Designing a minibinder, mutation by mutation

The target is the surface-adhesin protein E-like domain-containing protein from Sulfuricella.

Target sequence: MNPMRSKLMQNVFRFHFGVAVLGMAAAFSAQAVDWAPVTQVGDSVREIDPSSIVGTAPVFTYTTRHVFGDLEYRVGRRGIKYLVISSKSDCRRQTTSRLTVDAYDENMSLVSKQTIQNPEETLVSPDSIEEAVLKFVCQPK

Starting minibinder sequence: DDEDVEDLAFKIIIAIASGNYKGAAKYLKKLKKKSSDKKELKKFAKRLKKMVKSFDQDPKKQKELINAIDEILEE

This is the structural model for those sequences.
């Protein structure tokens, strides 16, 4: 057996396993959201984080992202490219409530953050972006 | 207390995304009064109209906001 190889693997294993484990743990902490497209209206796209869909039928919470097609919405010096929206939907009632809305610029830097204090449950309109989202969320898993 | 033009613009976008069209209209009227750059205000109003149409198709809830947007676009 190659003792040089075994010794090197042990040292690399101990040191790099420790570093790799810490690096892999940091990577898990920093893992990007895997946004899935739901619908497109004009040059804007609504996406969903499928792993964010949680709850007990017929009620689910989830996170979507609205990506504006324009380079940015700007008044003054900053603009908004993304809205990250957390929502609650009732698949039986066909309703959605918006819970939080966070706005980001083109570099994904937070521009504004809002929690909606008294979320309003709204019947989802036919042929709306919110209907496409509801169908995605309410489809059988 | 005078809100910054940028802060009002973000409040409008957030209000629309939240389905608070009355609040958005209120902030937009405030922004119209405070804005000194009418060309940029028109650009913003065009973007808002596109956003409102893409988010929610409830004309009754949106009427006051759309009217306020159109007043800016007609200037």
């Amino acid at each position: 057996m190659n003792p040089m190889r075994s010794k090197l693997m042990q040292n690399v294993f101990r040191f790099h396993f420790g570093v790799a484990v810490l690096g892999m743990a940091a990577a898990f902490s920093a893992q990007a959201v895997d946004w899935a497209p739901v619908t497109q209206v004009g040059d804007s796209v609504r996406e969903i984080d499928p792993s964010s869909i949680v709850g007990t039928a017929p009620v689910f919470t989830y996170t979507t992202r609205h990506v504006f097609g324009d380079l940015e919405y700007r008044v003054g010096r900053r603009g908004i490219k993304y809205l990250v929206i957390s929502s609650k939907s009732d698949c039986r009632r066909q309703t959605t409530s918006r819970l939080t809305v966070d706005a980001y610029d083109e570099n994904m830097s937070l521009v504004s953050k809002q929690t909606i204090q008294n979320p309003e449950e709204t019947l989802v309109s036919p042929d709306s972006i919110e209907e496409a989202v509801l169908k995605f969320v309410c489809q059988p898993k | 207390d005078d809100e910054d033009v940028e802060d009002l613009a973000f409040k409008i976008i957030i209000a629309i995304a939240s389905g608070n069209y009355k609040g958005a209209a209120k902030y937009l009227k405030k922004l119209k009064k405070k804005s000194s750059d009418k060309k940029e205000l028109k650009k913003f109003a065009k973007r808002l109209k596109k956003m409102v149409k893409s988010f929610d198709q409830d004309p009754k809830k949106q009427k006051e906001l759309i009217n306020a947007i159109d007043e800016i676009l007609e200037e």

All structures and outcomes here are computed, not measured, with each effect judged by comparing predicted interfaces.

Candidate 1. How does the binder fare with E6→D in helix 1 and F55→Q in helix 3?

Result: It ranks lower than the starting design, which remains the working design. The shorter D6 loses the salt bridge and hydrogen bond to target R78. Q55 hydrogen-bonds to target H66 but gives up the ring's packing against H66, F68, L83 and I85. Either loss could explain the decline.

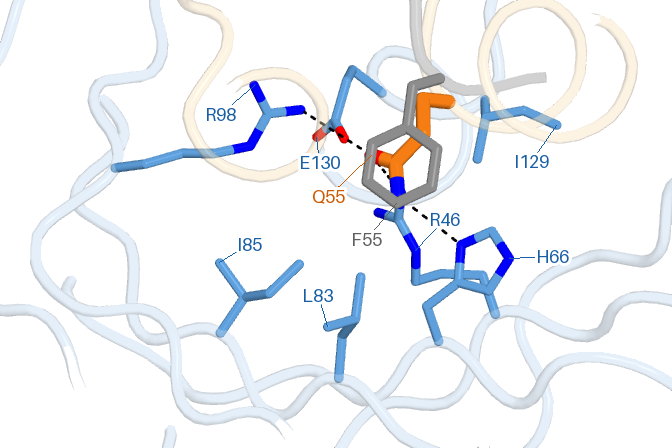
F55→Q, with the old side chain in gray, the new one in orange and target residues, including H66, L83 and I85, in blue. These views use one predicted model apiece and draw its polar contacts as dashes; a bond that most other predictions lack is treated as absent in the text.

Candidate 2. What does L48→T do in the binder's helix 3?

Result: The ranking is essentially unchanged, and L48 stays. Leucine and threonine both only graze target Y73, which may be why a smaller, more polar side chain matters little.

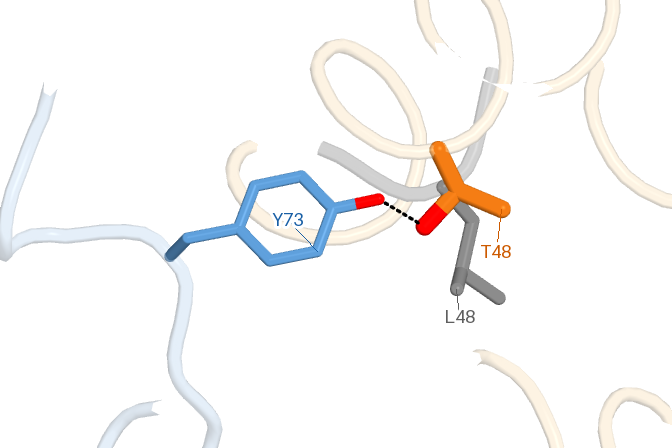
L48→T beside target Y73.

Candidate 3. What follows from I14→Y in the binder's helix 1?

Result: Predicted affinity falls. Isoleucine rests against target S112 and Q114, whereas tyrosine lies against V101 and Q114. Nearby, binder F10 and I13 both lose their packing with target I80, and F10 also leaves target R78. The bulky ring may keep this helix from seating closely.

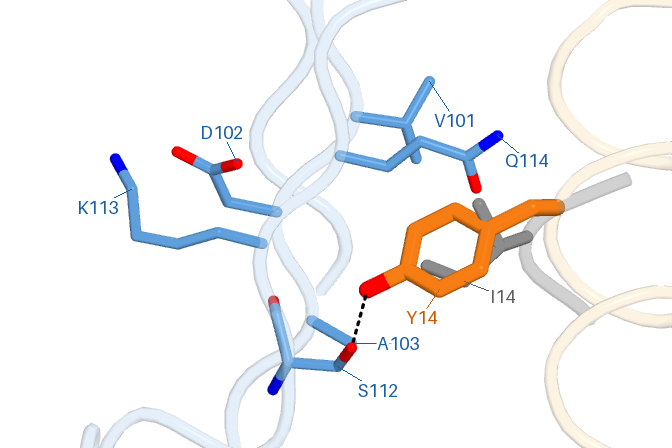
I14→Y among target V101, A103, S112 and Q114.

Candidate 4. How does the binder respond to F55→S in helix 3 with K61→L in helix 4?

Result: It scores far below the working design. Serine is too small to cover target H66, F68, L83 and I85 as phenylalanine does. Binder K61 only brushes target E120 and T122, and leucine finds no lasting partner. The missing ring is the likelier cause, although the two mutations are not separated.

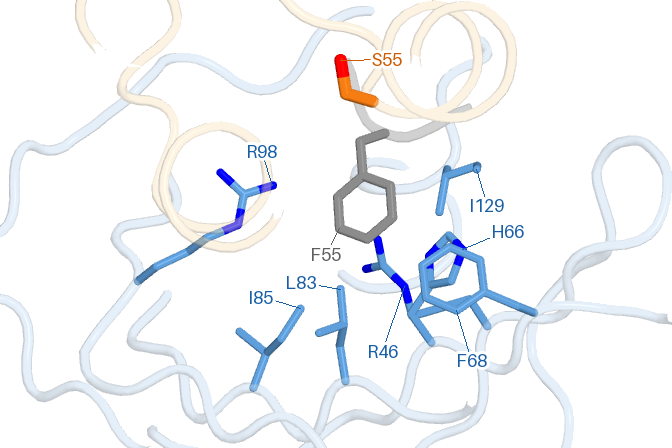
F55→S with target H66, F68, L83 and I85.

Candidate 5. What happens with the binder mutations A17→E in helix 1 and Q57→I in a loop?

Result: Predicted affinity falls sharply. A17 sits against target V101. Glutamate reaches farther, forming salt bridges with target R46 and R98 and a hydrogen bond with H66, but it also brings its charge beside the hydrophobic L83 and I85 and close to the acidic E130. Burial and repulsion may outweigh the new bonds. Binder I57, now against target D127, could share the blame.

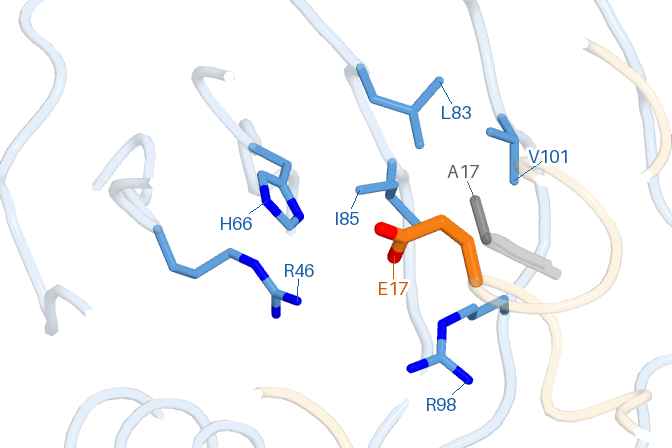
A17→E amid target R46, H66, L83, I85, R98 and V101.

Candidate 6. What does R47→N do in the binder's helix 3?

Result: This candidate ranks higher and becomes the working design. Like arginine, N47 lies against target Y73 and hydrogen-bonds to it through its own backbone. It also contacts target E72 and hydrogen-bonds to that residue's backbone, so a short amide seems well matched to this loop. Elsewhere, binder I14 gains packing with target I80 and A103, and binder E40 with target V75.

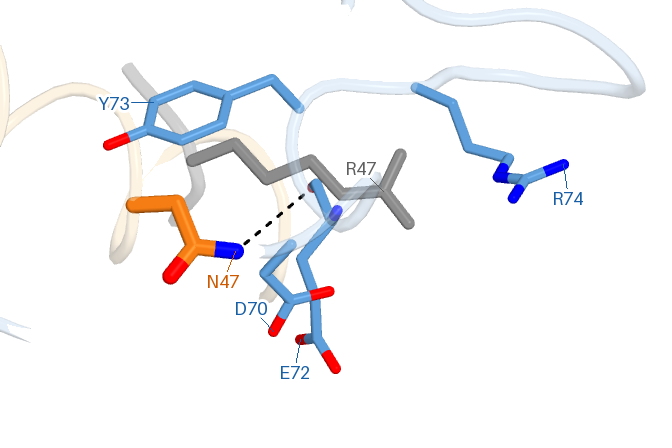
R47→N next to target D70, E72, Y73 and R74.

Candidate 7. How does the binder fare with F10→T in helix 1 and N47→M in helix 3?

Result: It scores level with the working design and is not kept. T10 gives up the ring's packing with target R78, G79, I80 and V111, while M47 loses its position's hydrogen bonds and lies against target F68 and Y73. New contacts, including binder F55 with target R46 and I85, may offset the losses. A tie for the pair does not show that each mutation is harmless.

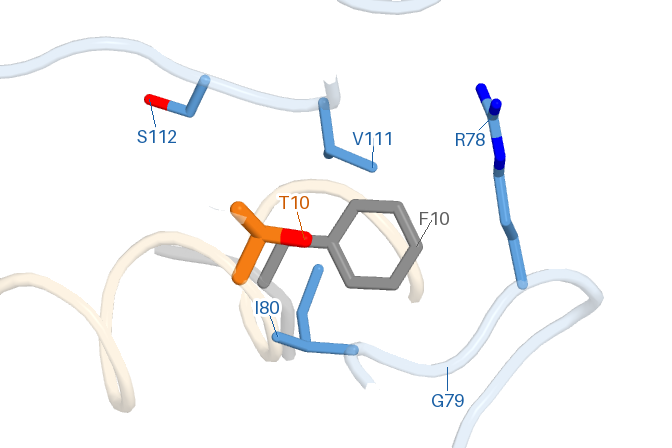
F10→T with target R78, G79, I80 and V111.

Candidate 8. What comes of F10→H in the binder's helix 1 together with S54→D in helix 3?

Result: Predicted affinity rises, and both mutations join N47 in the working design. H10 keeps a ring against target I80 and V111 and adds a hydrogen bond to the backbone of target R78, which a phenylalanine side chain cannot make. D54 only skims target V41, where serine had been in firmer contact. The contacts point toward histidine, but this pair alone cannot assign the credit.

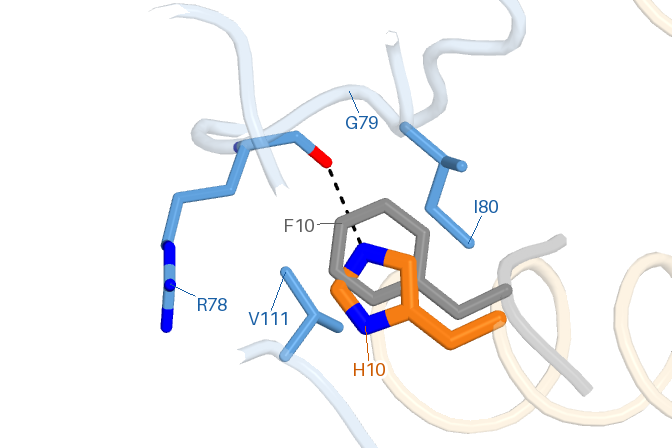
F10→H beside target R78, G79, I80 and V111.

Candidate 9. How does the binder respond to A9→I in helix 1 and L31→I in helix 2?

Result: It ranks lower. A9 and L31 both nestle against target V75, and neither isoleucine holds a stable contact with the target. Binder V5 and E40 lose V75 as well. One or both of the beta-branched side chains may distort the cradle around this valine, so shape appears to count alongside hydrophobicity.

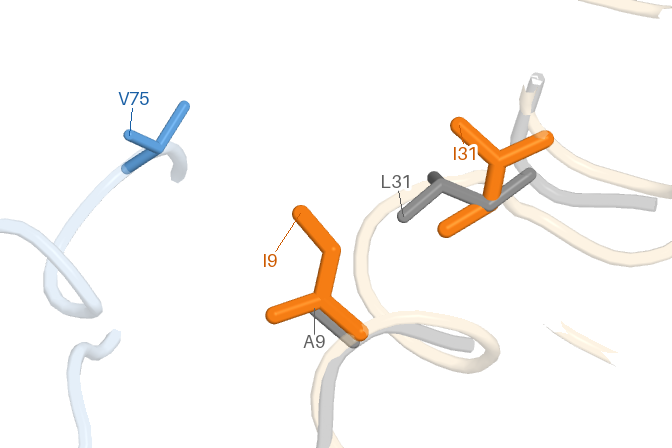
A9→I and L31→I around target V75.

Candidate 10. What does H10→G do in the binder's helix 1?

Result: The candidate scores below the working design. With no side chain, position 10 loses its hydrogen bond to target R78 and its packing with I80 and V111. Glycine also tends to destabilize helices, which may add to the cost. Gains elsewhere, such as a hydrogen bond from binder D7 to target S112, evidently do not compensate.

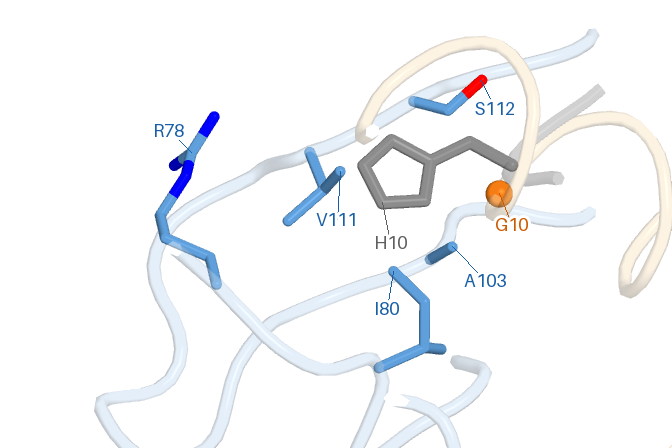
H10→G near target R78, I80 and V111.

Candidate 11. What follows from F55→H in the binder's helix 3?

Result: Predicted affinity falls steeply. Histidine hydrogen-bonds to target R46 and H66, but the packing with H66 and L83 is gone, as is the bond from the binder's backbone to target R98. This single mutation agrees with the earlier glutamine and serine candidates: the site seems to need a large nonpolar side chain, for which polar bonds are a poor substitute.

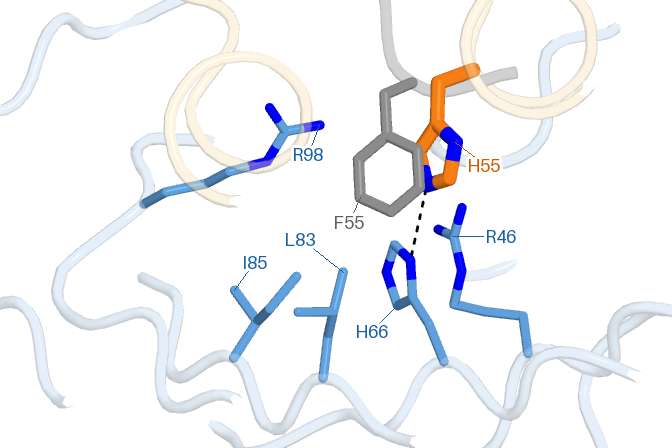
F55→H among target R46, H66, L83, I85 and R98.

Candidate 12. What happens with the binder mutations I14→V in helix 1 and Q57→K in a loop?

Result: The ranking hardly moves, and neither is carried forward. V14 retains target Q114 and exchanges A103 and S112 for V101. Binder position 57 shifts from target S125 to S128. Both look like trades between contacts of similar worth.

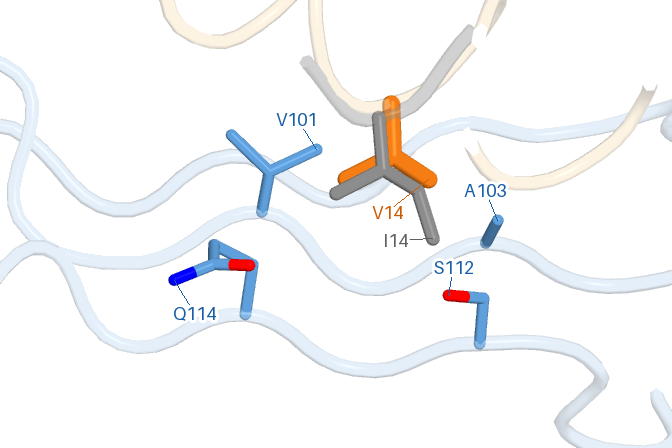
I14→V with target V101, A103, S112 and Q114.

Candidate 13. How does the binder fare with E6→D in helix 1 and M51→H in helix 3?

Result: It ranks lower than the working design. D6 preserves the salt bridge to target R77 but no longer holds R78, echoing candidate 1. H51 stays against target Y73 and hydrogen-bonds to S44, while losing methionine's contact with F68. The shorter acid, the polar ring or both may be responsible.

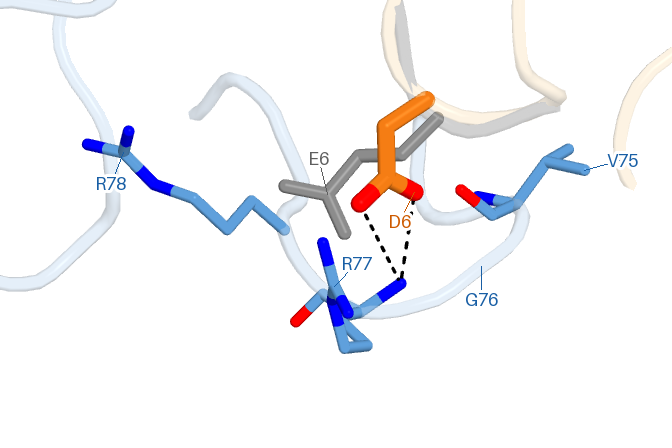
E6→D alongside target V75, G76, R77 and R78.

Candidate 14. What comes of I13→R in the binder's helix 1 with E40→K in helix 3?

Result: This pair scores far below the working design, and the binder shifts on the target. I13 fits against target Y73, I80 and L83, a largely nonpolar patch that probably accommodates a charge poorly, and arginine goes instead to F68, L71 and E72. K40 abandons target V75 and the G76 backbone for E72 and Y73. Either mutation could drive the rearrangement.

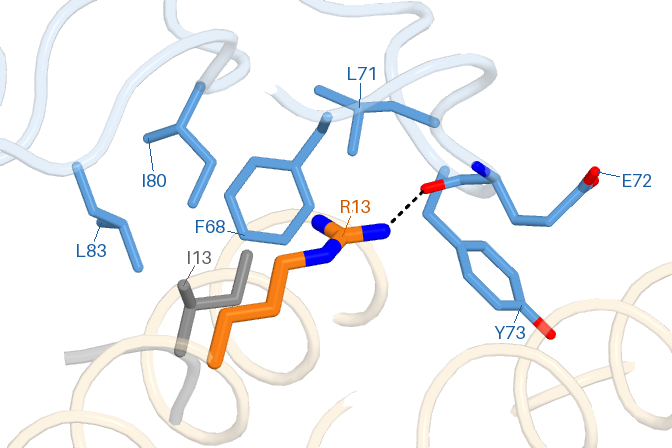
I13→R with target F68, L71, E72, Y73, I80 and L83.

Candidate 15. What does the binder mutation I14→V do on its own?

Result: Predicted affinity holds about steady, and I14 is retained. Valine again settles against target V101 and Q114, leaving A103 and S112. This strand surface appears to accept either compact aliphatic side chain more readily than tyrosine. The matching outcome also suggests that Q57→K contributes little in candidate 12.

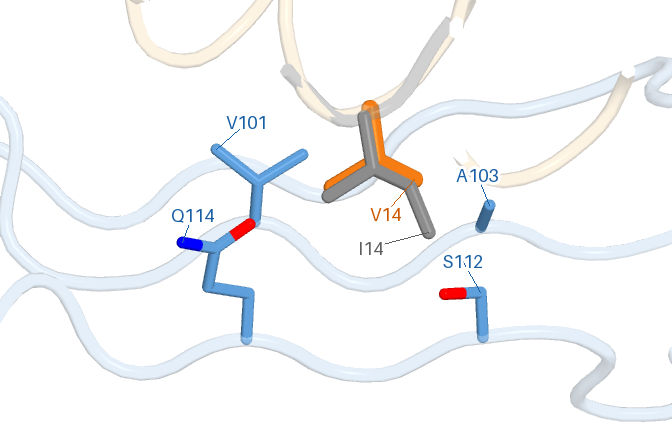
I14→V facing target V101, A103, S112 and Q114.

Candidate 16. What happens when H10→F returns phenylalanine to the binder's helix 1?

Result: The design ranks lower. Phenylalanine spreads over target R78, G79, I80 and V111 but lacks the hydrogen bond to the R78 backbone. Because binder D54 stays in place, this comparison isolates histidine's advantage, which plausibly comes from combining a ring with a polar nitrogen.

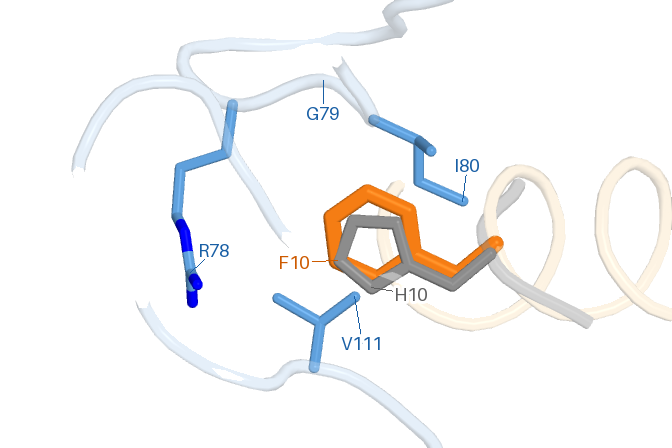
H10→F next to target R78, G79, I80 and V111.

Candidate 17. How does the binder respond to A17→V in helix 1?

Result: It scores about the same, so A17 stays. Valine keeps the contact with target V101 and its own backbone's hydrogen bond to target R98, and also reaches I85. There seems to be room for a slightly larger nonpolar group, but no clear reward for filling it.

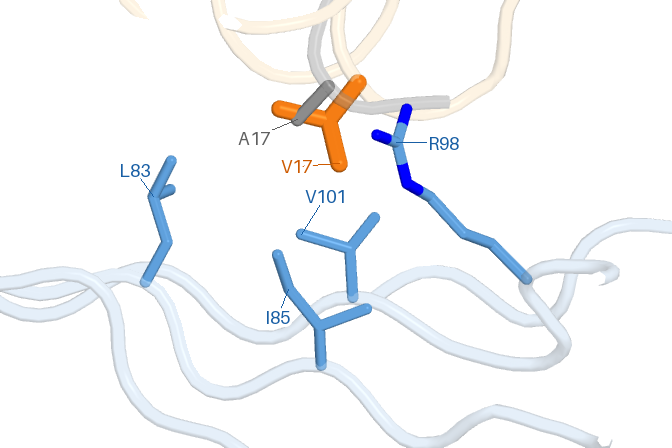
A17→V among target L83, I85, R98 and V101.

Candidate 18. What does F44→Y do in the binder's helix 3?

Result: Predicted affinity falls. Both rings lie against target Y73 and V75, so the local contacts do not explain the difference. Farther along the helix, binder N47 loses its hydrogen bond to target E72, and binder K50 its salt bridge to target D43. The added hydroxyl may nudge the helix, though that salt bridge also disappears in candidate 15 at no evident cost.

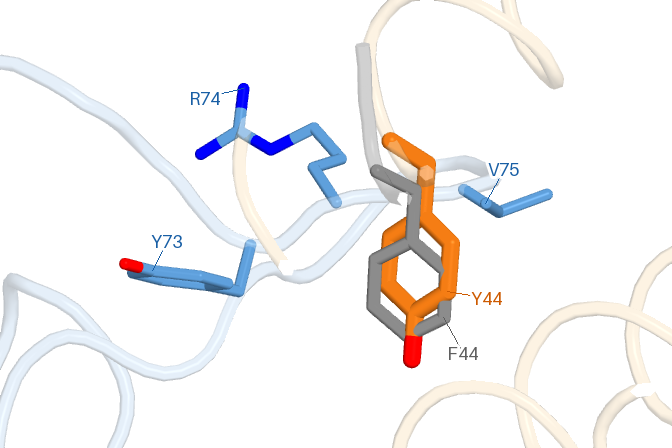
F44→Y beside target Y73, R74 and V75.

Candidate 19. What follows from E6→H and I16→F, both in the binder's helix 1?

Result: The candidate ranks much lower. H6 still touches target R77 and bonds to the R78 backbone, but the salt bridge to R77 is lost. Binder position 16 remains at the fringe of target R98. Binder E40 and F44 both let go of target V75, suggesting a wider loosening around that loop. Losing the acid is a plausible cause, but an indirect effect of F16 cannot be excluded.

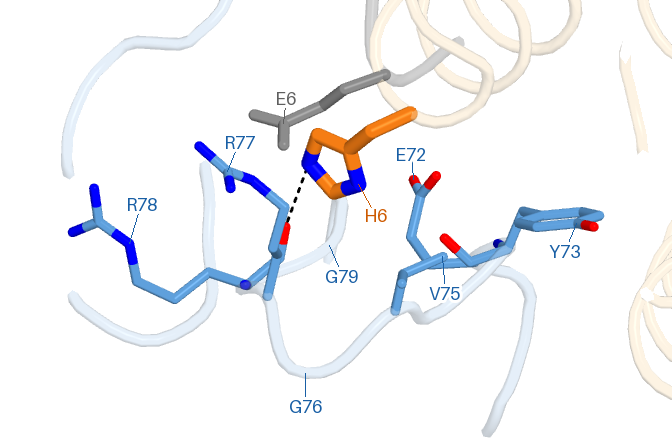
E6→H along target V75, G76, R77 and R78.

The best design overall is candidate 8, which carries F10→H, R47→N and S54→D. It ranks far higher than the starting design, and its interface is predicted with confidence.

Final sequence: DDEDVEDLAHKIIIAIASGNYKGAAKYLKKLKKKSSDKKELKKFAKNLKKMVKDFDQDPKKQKELINAIDEILEE

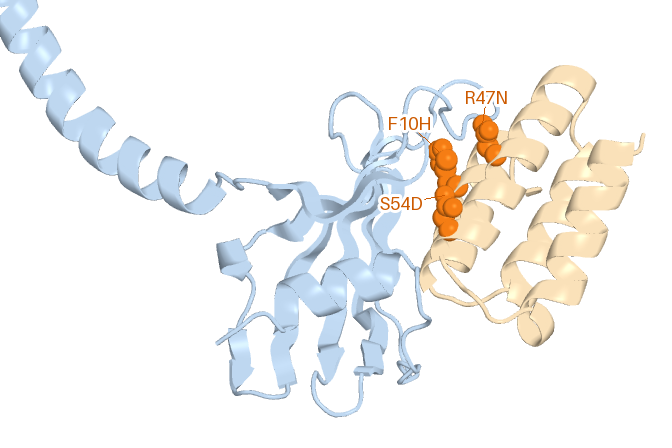
The final complex, with the target in pale blue, the binder in pale orange and the side chains that differ from the start as orange spheres.

The predictions favor a binder whose helices 1 and 3 present a closely fitted nonpolar face. Binder F55 is the clearest anchor, covering target H66 and L83. Binder I13 and M51 extend that face across target F68, Y73 and I80, while binder V5, A9, L31, E40 and F44 surround target V75. Compact hydrophobic residues suit the remaining strand contacts: isoleucine or valine at binder position 14, and alanine or valine at 17.

Around this face, the predictions favor polar side chains that reach the backbone of the target loop from E72 to R78. Binder N47 bonds to target E72 and binder H10 to target R78, and single mutations support both choices. Glutamate at binder position 6 also appears preferred, with the length and charge to engage target R77 and R78, although it is only ever changed as part of a pair.

The choices to avoid are polar residues at binder position 55, tyrosine at 14 or 44, and glycine at 10. With less certainty, the paired mutations also warn against charge at 13 or 17, lysine at 40, histidine at 51, and isoleucine at 9 and 31. In these models, a new hydrogen bond tends to help when the nonpolar packing around it survives.